The site on this target, a DUF5329 domain-containing protein from Variovorax, poses a problem of mixed chemistry. Basic and acidic side chains lie among histidines and small nonpolar groups, so a binder must compensate the polar groups it covers while fitting the surface between them.

Target sequence: MNLIRFLQRLLATTAVALCVAGLAYATPSPSEQKVIETLIERVADHKSMKFMRNGEEHDAAEAARHLRAKYDHFKDKIVTAEDFIRLCGTRSEVTKVPYKVRTANKGTRNSADFLHEELRQVRRQAKV

Starting nanobody: QVQLVESGGGLVQSGDSLRLSCTASGRISDLNVIGWYRQAPGKRRELVADIFSSGKLAYADSVKGRFTISRDNTKDTVYLQMNSLKPEDTAVYYCNAEDPRDGAEYWGKGTQVTVSS

In silico complex, binder last:
């Protein structure tokens, strides 16, 4: 009787500690970190792309810089590349205005839509 | 709103060194990135060097090994040490920072760097 109650209390204590520890470590896995970094590198390589933020146009290198900066800032809240796109590449958190991209010959579209297309390509290449 | 003030520009000879400073009116540790752009006459503005909120650094390929970015959070100041200067480094150098919440950019007025041959 006492041994079973002791083990039950020990298991409950361990489960609570693991849950708290797990909540404190919201970071991407090594493979997901590589996906996110590859996505940012692909953005930097779209030399003809323009990134519209706060009424200003930015080139591909500036867009990649912005994404790296927000990724670094939000790192403790990002687990997946989808989290990265939502937190870093989608909109101003102050104005709620969506970020836009303009590619040569394709007009203006939401940055999030462009990044999800790039992410699908990155994930397909990883699955060989 | 953050204000950025550059100093340290000037006229130097090829091979010389200069140190630029950028002092912020707010905490630079609260910005997601702070760094340097440059713009030469008739050219687009280009990234030179960045320091991210984590302390990670990035450099343009054209300046790697010659330029070093650093910060002093107690003075809210970012430095650009420019060694082995070349005539192609001639530009107005601008301090730039981003606010993490809205991606708003803050720009200094710029400081002229002129490198004679």
């Amino acid at each position: 009787m006492n041994l079973i109650r002791f083990l039950q209390r020990l298991l409950a204590t361990t489960a609570v500690a693991l849950c708290v520890a797990g909540l404190a470590y919201a970071t991407p896995s090594p493979s997901e970190q590589k996906v996110i970094e590859t996505l940012i590198e692909r953005v930097a390589d779209h030399k003809s792309m323009k990134f519209m933020r706060n009424g200003e146009e930015h080139d591909a290198a500036e867009a990649a810089r912005h994404l790296r900066a927000k990724y670094d800032h939000f790192k403790d809240k990002i687990v997946t590349a989808e989290d990265f796109i939502r937190l870093c590449g989608t909109r101003s958190e102050v104005t709620k205005v969506p970020y836009k991209v303009r590619t040569a010959n394709k007009g203006t579209r939401n940055s999030a839509d462009f990044l999800h297309e790039e992410l699908r390509q990155v994930r397909r290449q990883a699955k060989v | 709103q953050v204000q950025l003030v550059e100093s340290g520009g000037g006229l130097v000879q090829s091979g010389d060194s200069l140190r630029l400073s950028c002092t912020a009116s707010g905490r630079i540790s609260d910005l997601n990135v702070i760094g340097w752009y440059r713009q030469a006459p008739g050219k687009r503005r280009e990234l030179v060097a960045d320091i991210f909120s984590s302390g990670k650094l990035a450099y343009a390929d054209s300046v790697k090994g010659r330029f070093t970015i650093s910060r002093d959070n107690t003075k809210d100041t970012v430095y650009l040490q420019m060694n082995s200067l070349k005539p192609e480094d001639t530009a107005v150098y601008y301090c730039n920072a981003e606010d993490p919440r809205d991606g708003a950019e803050y720009w200094g007025k710029g400081t002229q760097v002129t490198v004679s041959s």

Numbering runs sequentially along each chain, not by an antibody scheme. Every structure and effect here is computed rather than measured, with outcomes resting on a prediction model's interface score. Each variant makes one replacement in the template, the best nanobody so far, and is compared with it.

## Variant 1: Ala104

Ala104→Leu in CDR3 is inferior by the score. The alanine only grazes target Asn54, and with leucine the model cannot place the nanobody reliably. So faint a contact does little to explain the decline.

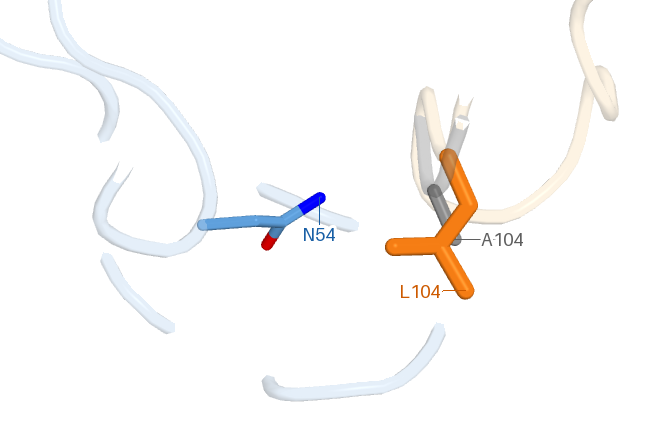
Ala104→Leu near target Asn54, with the old side chain gray, the new one orange and target residues blue. Here and below, any dashes link polar atoms that lie close in one sampled model; the description keeps to bonds found in a majority of the models.

## Variant 2: Val33

Val33→Thr in CDR1 is predicted to diminish binding sharply. Valine rests against target Arg65 and Ala69, whereas the variant's binding mode is uncertain. Threonine has nearly the same shape but swaps a methyl for a hydroxyl, suggesting that this spot needs a nonpolar surface.

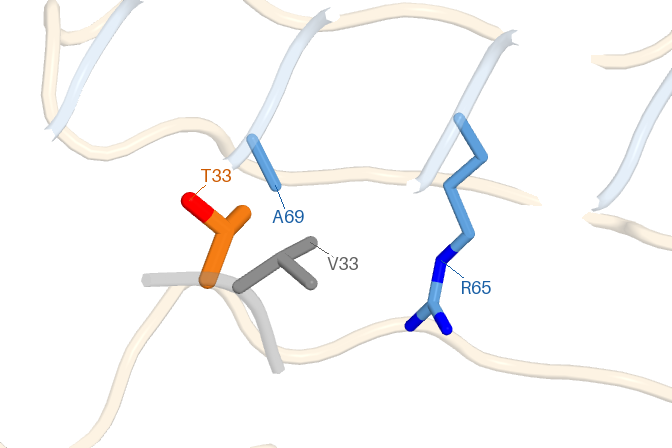
Val33→Thr overlaid on the template's pose, with target Arg65 and Ala69.

## Variant 3: Asp50

Asp50→Glu in CDR2 is far inferior by the score. Aspartate lies against target Arg65 and forms a salt bridge with it. Glutamate keeps the charge but yields no dependable complex, perhaps because its extra methylene puts the carboxylate out of position.

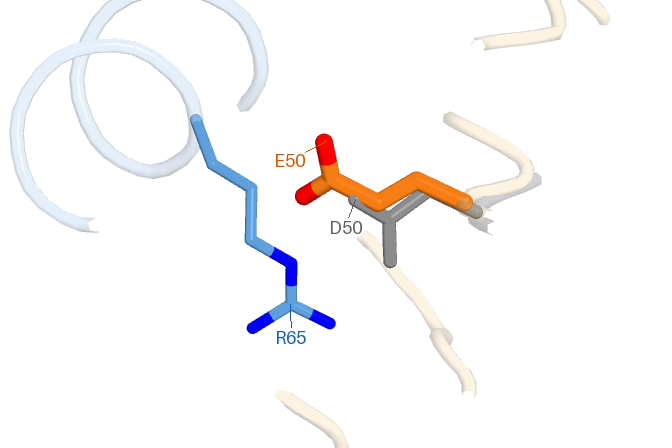
Asp50→Glu overlaid on the template's pose, with target Arg65.

## Variant 4: Asn96

The CDR3 replacement Asn96→Gln is predicted to be severely damaging. Asparagine hydrogen-bonds to target Arg65, while glutamine leaves the docking unresolved. Both carry an amide, so side-chain length is the likely issue.

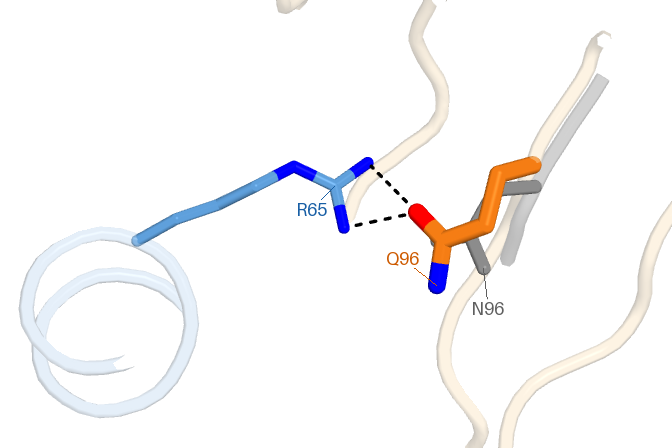
Asn96→Gln beside target Arg65.

## Variant 5: Gly35

With Gly35→Ser in CDR1, predicted binding falls steeply. Glycine sits at the edge of contact with target Arg65, and serine gives no trustworthy arrangement. Even a small side chain may crowd the arginine or its nanobody partners.

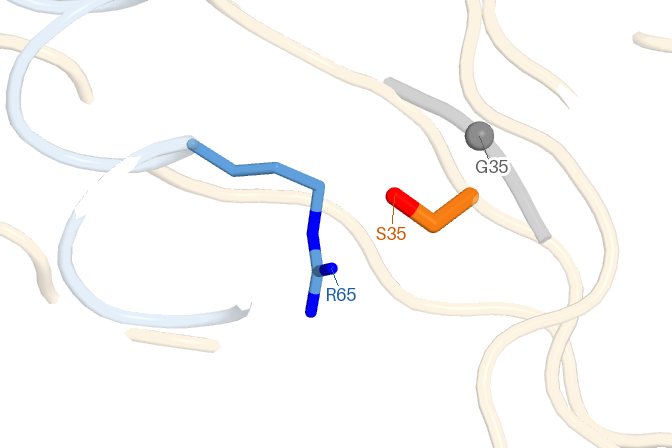
Gly35→Ser beside target Arg65.

## Variant 6: Asn32

By the score, Asn32→Trp in CDR1 is inferior. Asparagine lies against target Ala69 and His73. The model is unsure how the tryptophan variant docks, possibly because the indole is too large to sit against this stretch of helix.

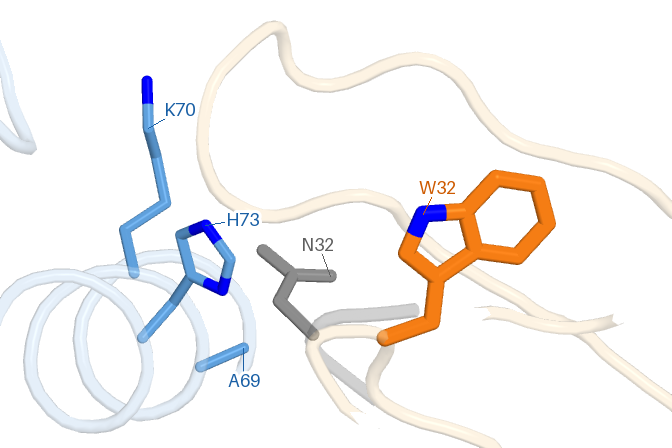
Asn32→Trp overlaid on the template's pose, with target Ala69, Lys70 and His73.

## Variant 7: Gly35

Gly35→Val is predicted to be highly damaging. A branched, nonpolar group takes the place of glycine near target Arg65, and the docking becomes uncertain. Since polar serine also fares badly, lack of room is a likelier cause than polarity.

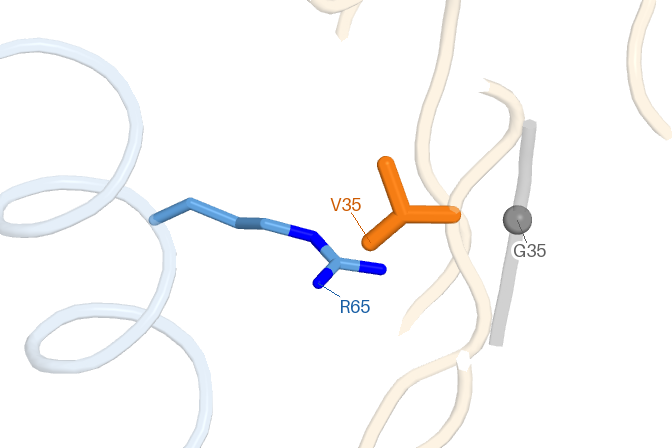
Gly35→Val overlaid on the template's pose, with target Arg65.

## Variant 8: Gly103

Gly103→Asp in CDR3 is predicted to boost binding greatly. Glycine only skims target Arg53, Asn54, His66 and Tyr99. Aspartate hydrogen-bonds to target Asn54 and Ser92 and nestles against the serine, plausibly anchoring CDR3 to polar loops that suit a carboxylate.

Nanobody Asn96 also gains a backbone hydrogen bond with target Arg65. In exchange, nanobody Arg101 loses its backbone bond to target Glu93, and nanobody Asp102 loses its hold on target Asn54 and Val94. This variant becomes the template.

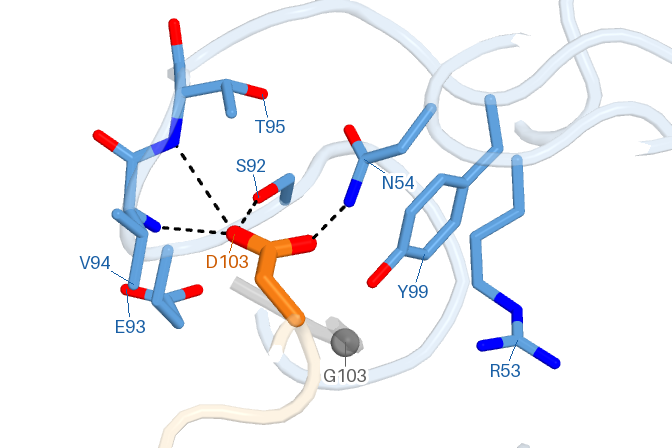
Gly103→Asp with target residues including Arg53, Asn54, Ser92 and Val94.

## Variant 9: Glu98

Glu98→Arg in CDR3 proves far inferior by the score. Glutamate forms salt bridges with target Arg53 and Arg65 and a hydrogen bond with target His66. Reversing the charge probably turns attraction into repulsion, and no credible complex emerges.

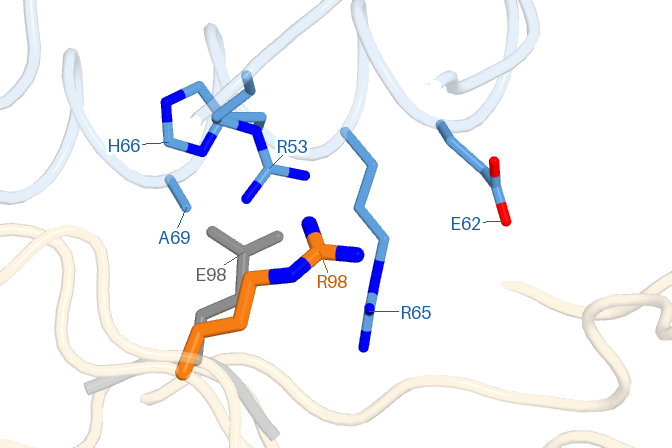
Glu98→Arg with target residues including Arg53, Arg65 and His66.

## Variant 10: Arg101

Arg101→Ile in CDR3 is predicted to be tolerated, with essentially no change. Arginine now only brushes target Glu93 and Val94, while isoleucine leans on target His73. A new contact need not bring a net gain, and the template keeps arginine.

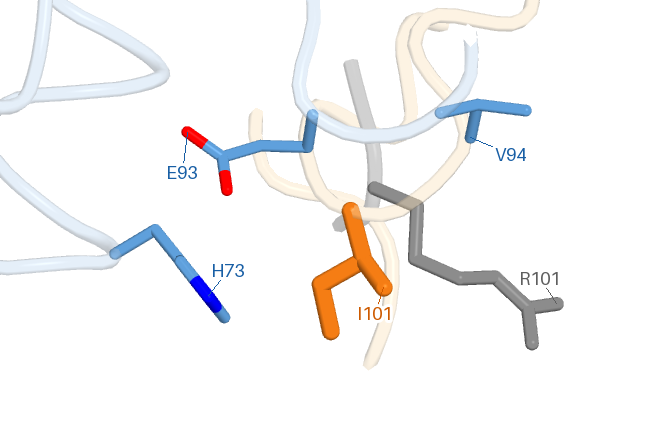
Arg101→Ile with target His73, Glu93 and Val94.

## Variant 11: Asp102

Asp102→Asn in CDR3 leaves the score about level. Both residues make only marginal contact with target Val94, so the negative charge appears dispensable here. The replacement is not carried forward.

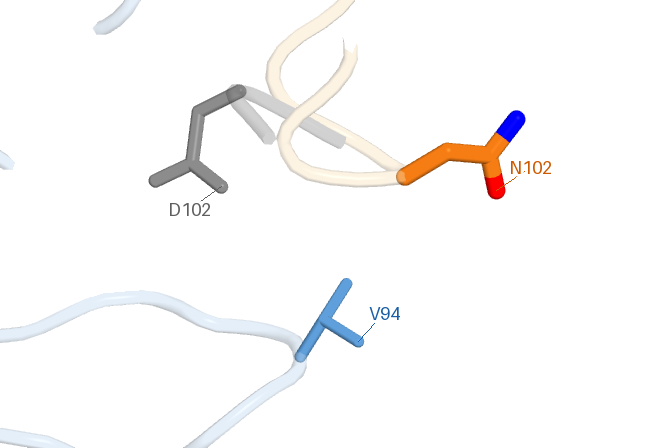
Asp102→Asn near target Val94, with the template overlaid on the variant's pose.

## Variant 12: Ile34

A large loss of binding is predicted for Ile34→Pro in CDR1. Isoleucine has little contact with target Arg65, yet proline leaves the complex poorly defined. Proline removes a backbone NH and restricts the chain, which may distort the segment bearing nanobody Val33 and Gly35.

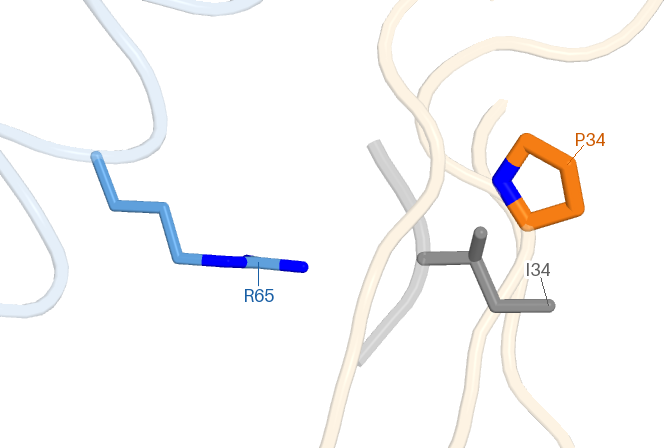
Ile34→Pro near target Arg65.

## Variant 13: Pro100

Pro100→Val in CDR3 is far superior by the score. In the template, proline makes only glancing contact with target His73. Valine settles against target Ala69, Lys70 and His73, where its methyl groups probably suit the alanine, the lysine's hydrocarbon stem and the histidine ring. It joins Asp103 in the new template.

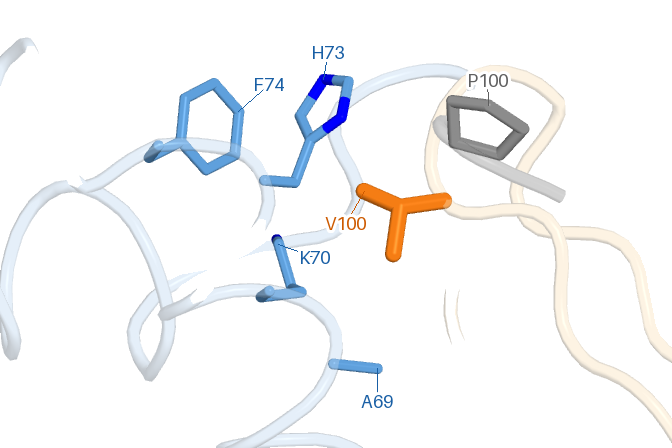
Pro100→Val with target Ala69, Lys70, His73 and Phe74.

## Variant 14: Asp50

Asp50→Tyr is predicted to diminish binding substantially. Tyrosine still lies against target Arg65, but offers a hydrogen bond in place of the salt bridge. Nanobody Tyr37 gains a hydrogen bond to target Glu62, while nanobody Arg45 loses its salt bridge to that residue. Also gone are the backbone bond between nanobody Asn96 and target Arg65 and the contact of nanobody Asp103 with target Val94. Taken with the glutamate result, this suggests position 50 needs a side chain both short and acidic.

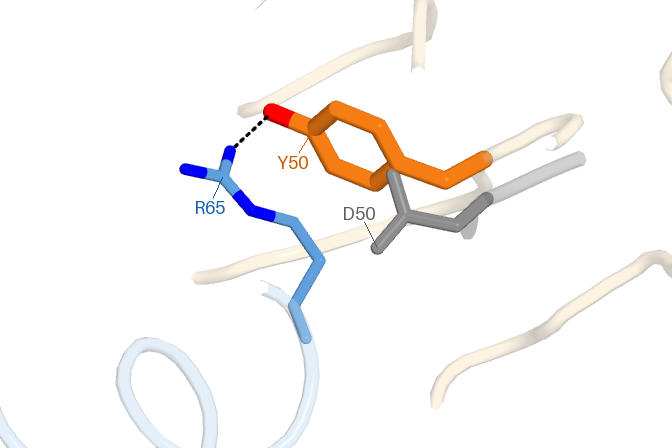
Asp50→Tyr beside target Arg65.

## Variant 15: Gly35

The score ranks Gly35→Trp as greatly inferior. Unlike glycine, tryptophan presses against target Arg65, and the nanobody shifts. Its Asn32 and Tyr37 gain hydrogen bonds to target His73 and Arg65, respectively, and its Phe52 meets target Asp72. However, its Asn32, Val33 and Tyr37 lose contact with target Ala69, Arg65 and Glu62, in that order. As with serine and valine, there seems to be no room for a side chain in the original fit.

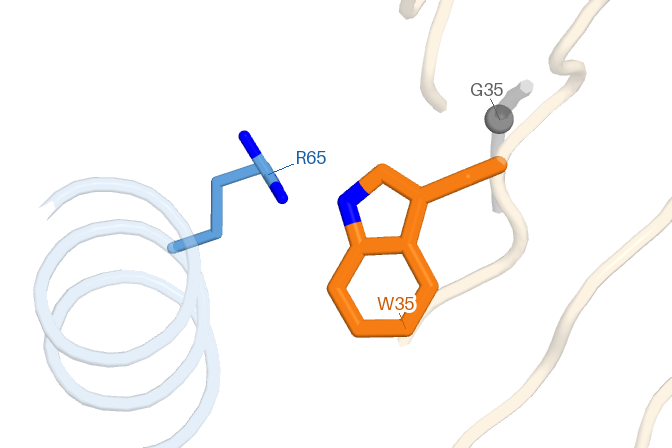
Gly35→Trp beside target Arg65.

## Variant 16: Asp102

Asp102→Arg is predicted to be advantageous. Like aspartate, arginine scarcely reaches target Val94. Elsewhere, nanobody Asn32 gains a hydrogen bond to target His73, while nanobody Arg101 loses contact with that histidine. Removing the negative charge with asparagine made no difference earlier, so arginine may act through an indirect loop adjustment, though the contacts leave the cause open. The template now includes Arg102.

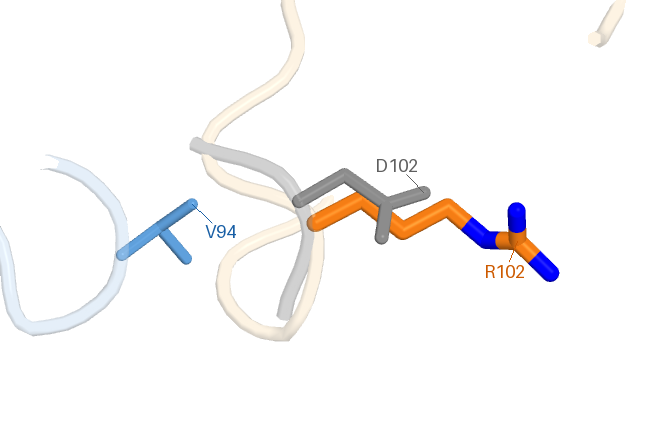
Asp102→Arg near target Val94.

## Variant 17: Ser54

Ser54→Asn in CDR2 is predicted to be neutral. Either side chain hydrogen-bonds to target Asp72, which probably explains the tolerance, although nanobody Val33 loses contact with target Ala69. Serine stays in the template.

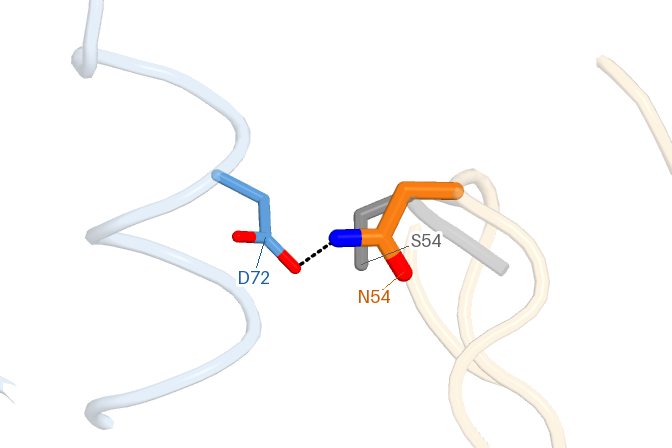
Ser54→Asn beside target Asp72.

## What the target wants

The best design combines Gly103→Asp, Pro100→Val and Asp102→Arg, all in CDR3. It is far superior to the starting nanobody by the score, and its interface is predicted with confidence.

Final nanobody: QVQLVESGGGLVQSGDSLRLSCTASGRISDLNVIGWYRQAPGKRRELVADIFSSGKLAYADSVKGRFTISRDNTKDTVYLQMNSLKPEDTAVYYCNAEDVRRDAEYWGKGTQVTVSS

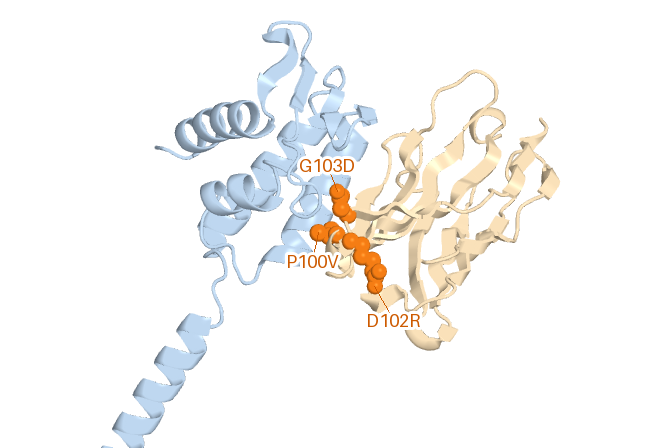
The final complex, with the target pale blue, the nanobody pale orange and side chains that differ from the start as orange spheres.

The predictions favor a close fit around target Arg65. On the nanobody, that means a short acid at 50, a short amide at 96, nonpolar valine at 33 and space left by glycine at 35. Nanobody Glu98 adds a carboxylate that bridges target Arg65 and Arg53. Nanobody Phe52 covers the target helix and Arg45 pairs with target Glu62, though neither was varied.

Beyond this core, the predictions favor a compact hydrophobe at nanobody position 100, facing target Ala69, Lys70 and His73. They also favor aspartate at 103, which in the final model hydrogen-bonds to target Asn54 and Ser92 and forms a salt bridge with target Arg53. Nanobody position 54 accepts serine or asparagine as a hydrogen-bond donor to target Asp72, position 101 tolerates isoleucine, and 102 prefers arginine for unclear reasons.

The changes to avoid, by these predictions, are longer side chains at nanobody positions 50 and 96, a side chain at 35, a hydroxyl at 33, positive charge at 98, proline at 34 and added bulk at 32 or 104.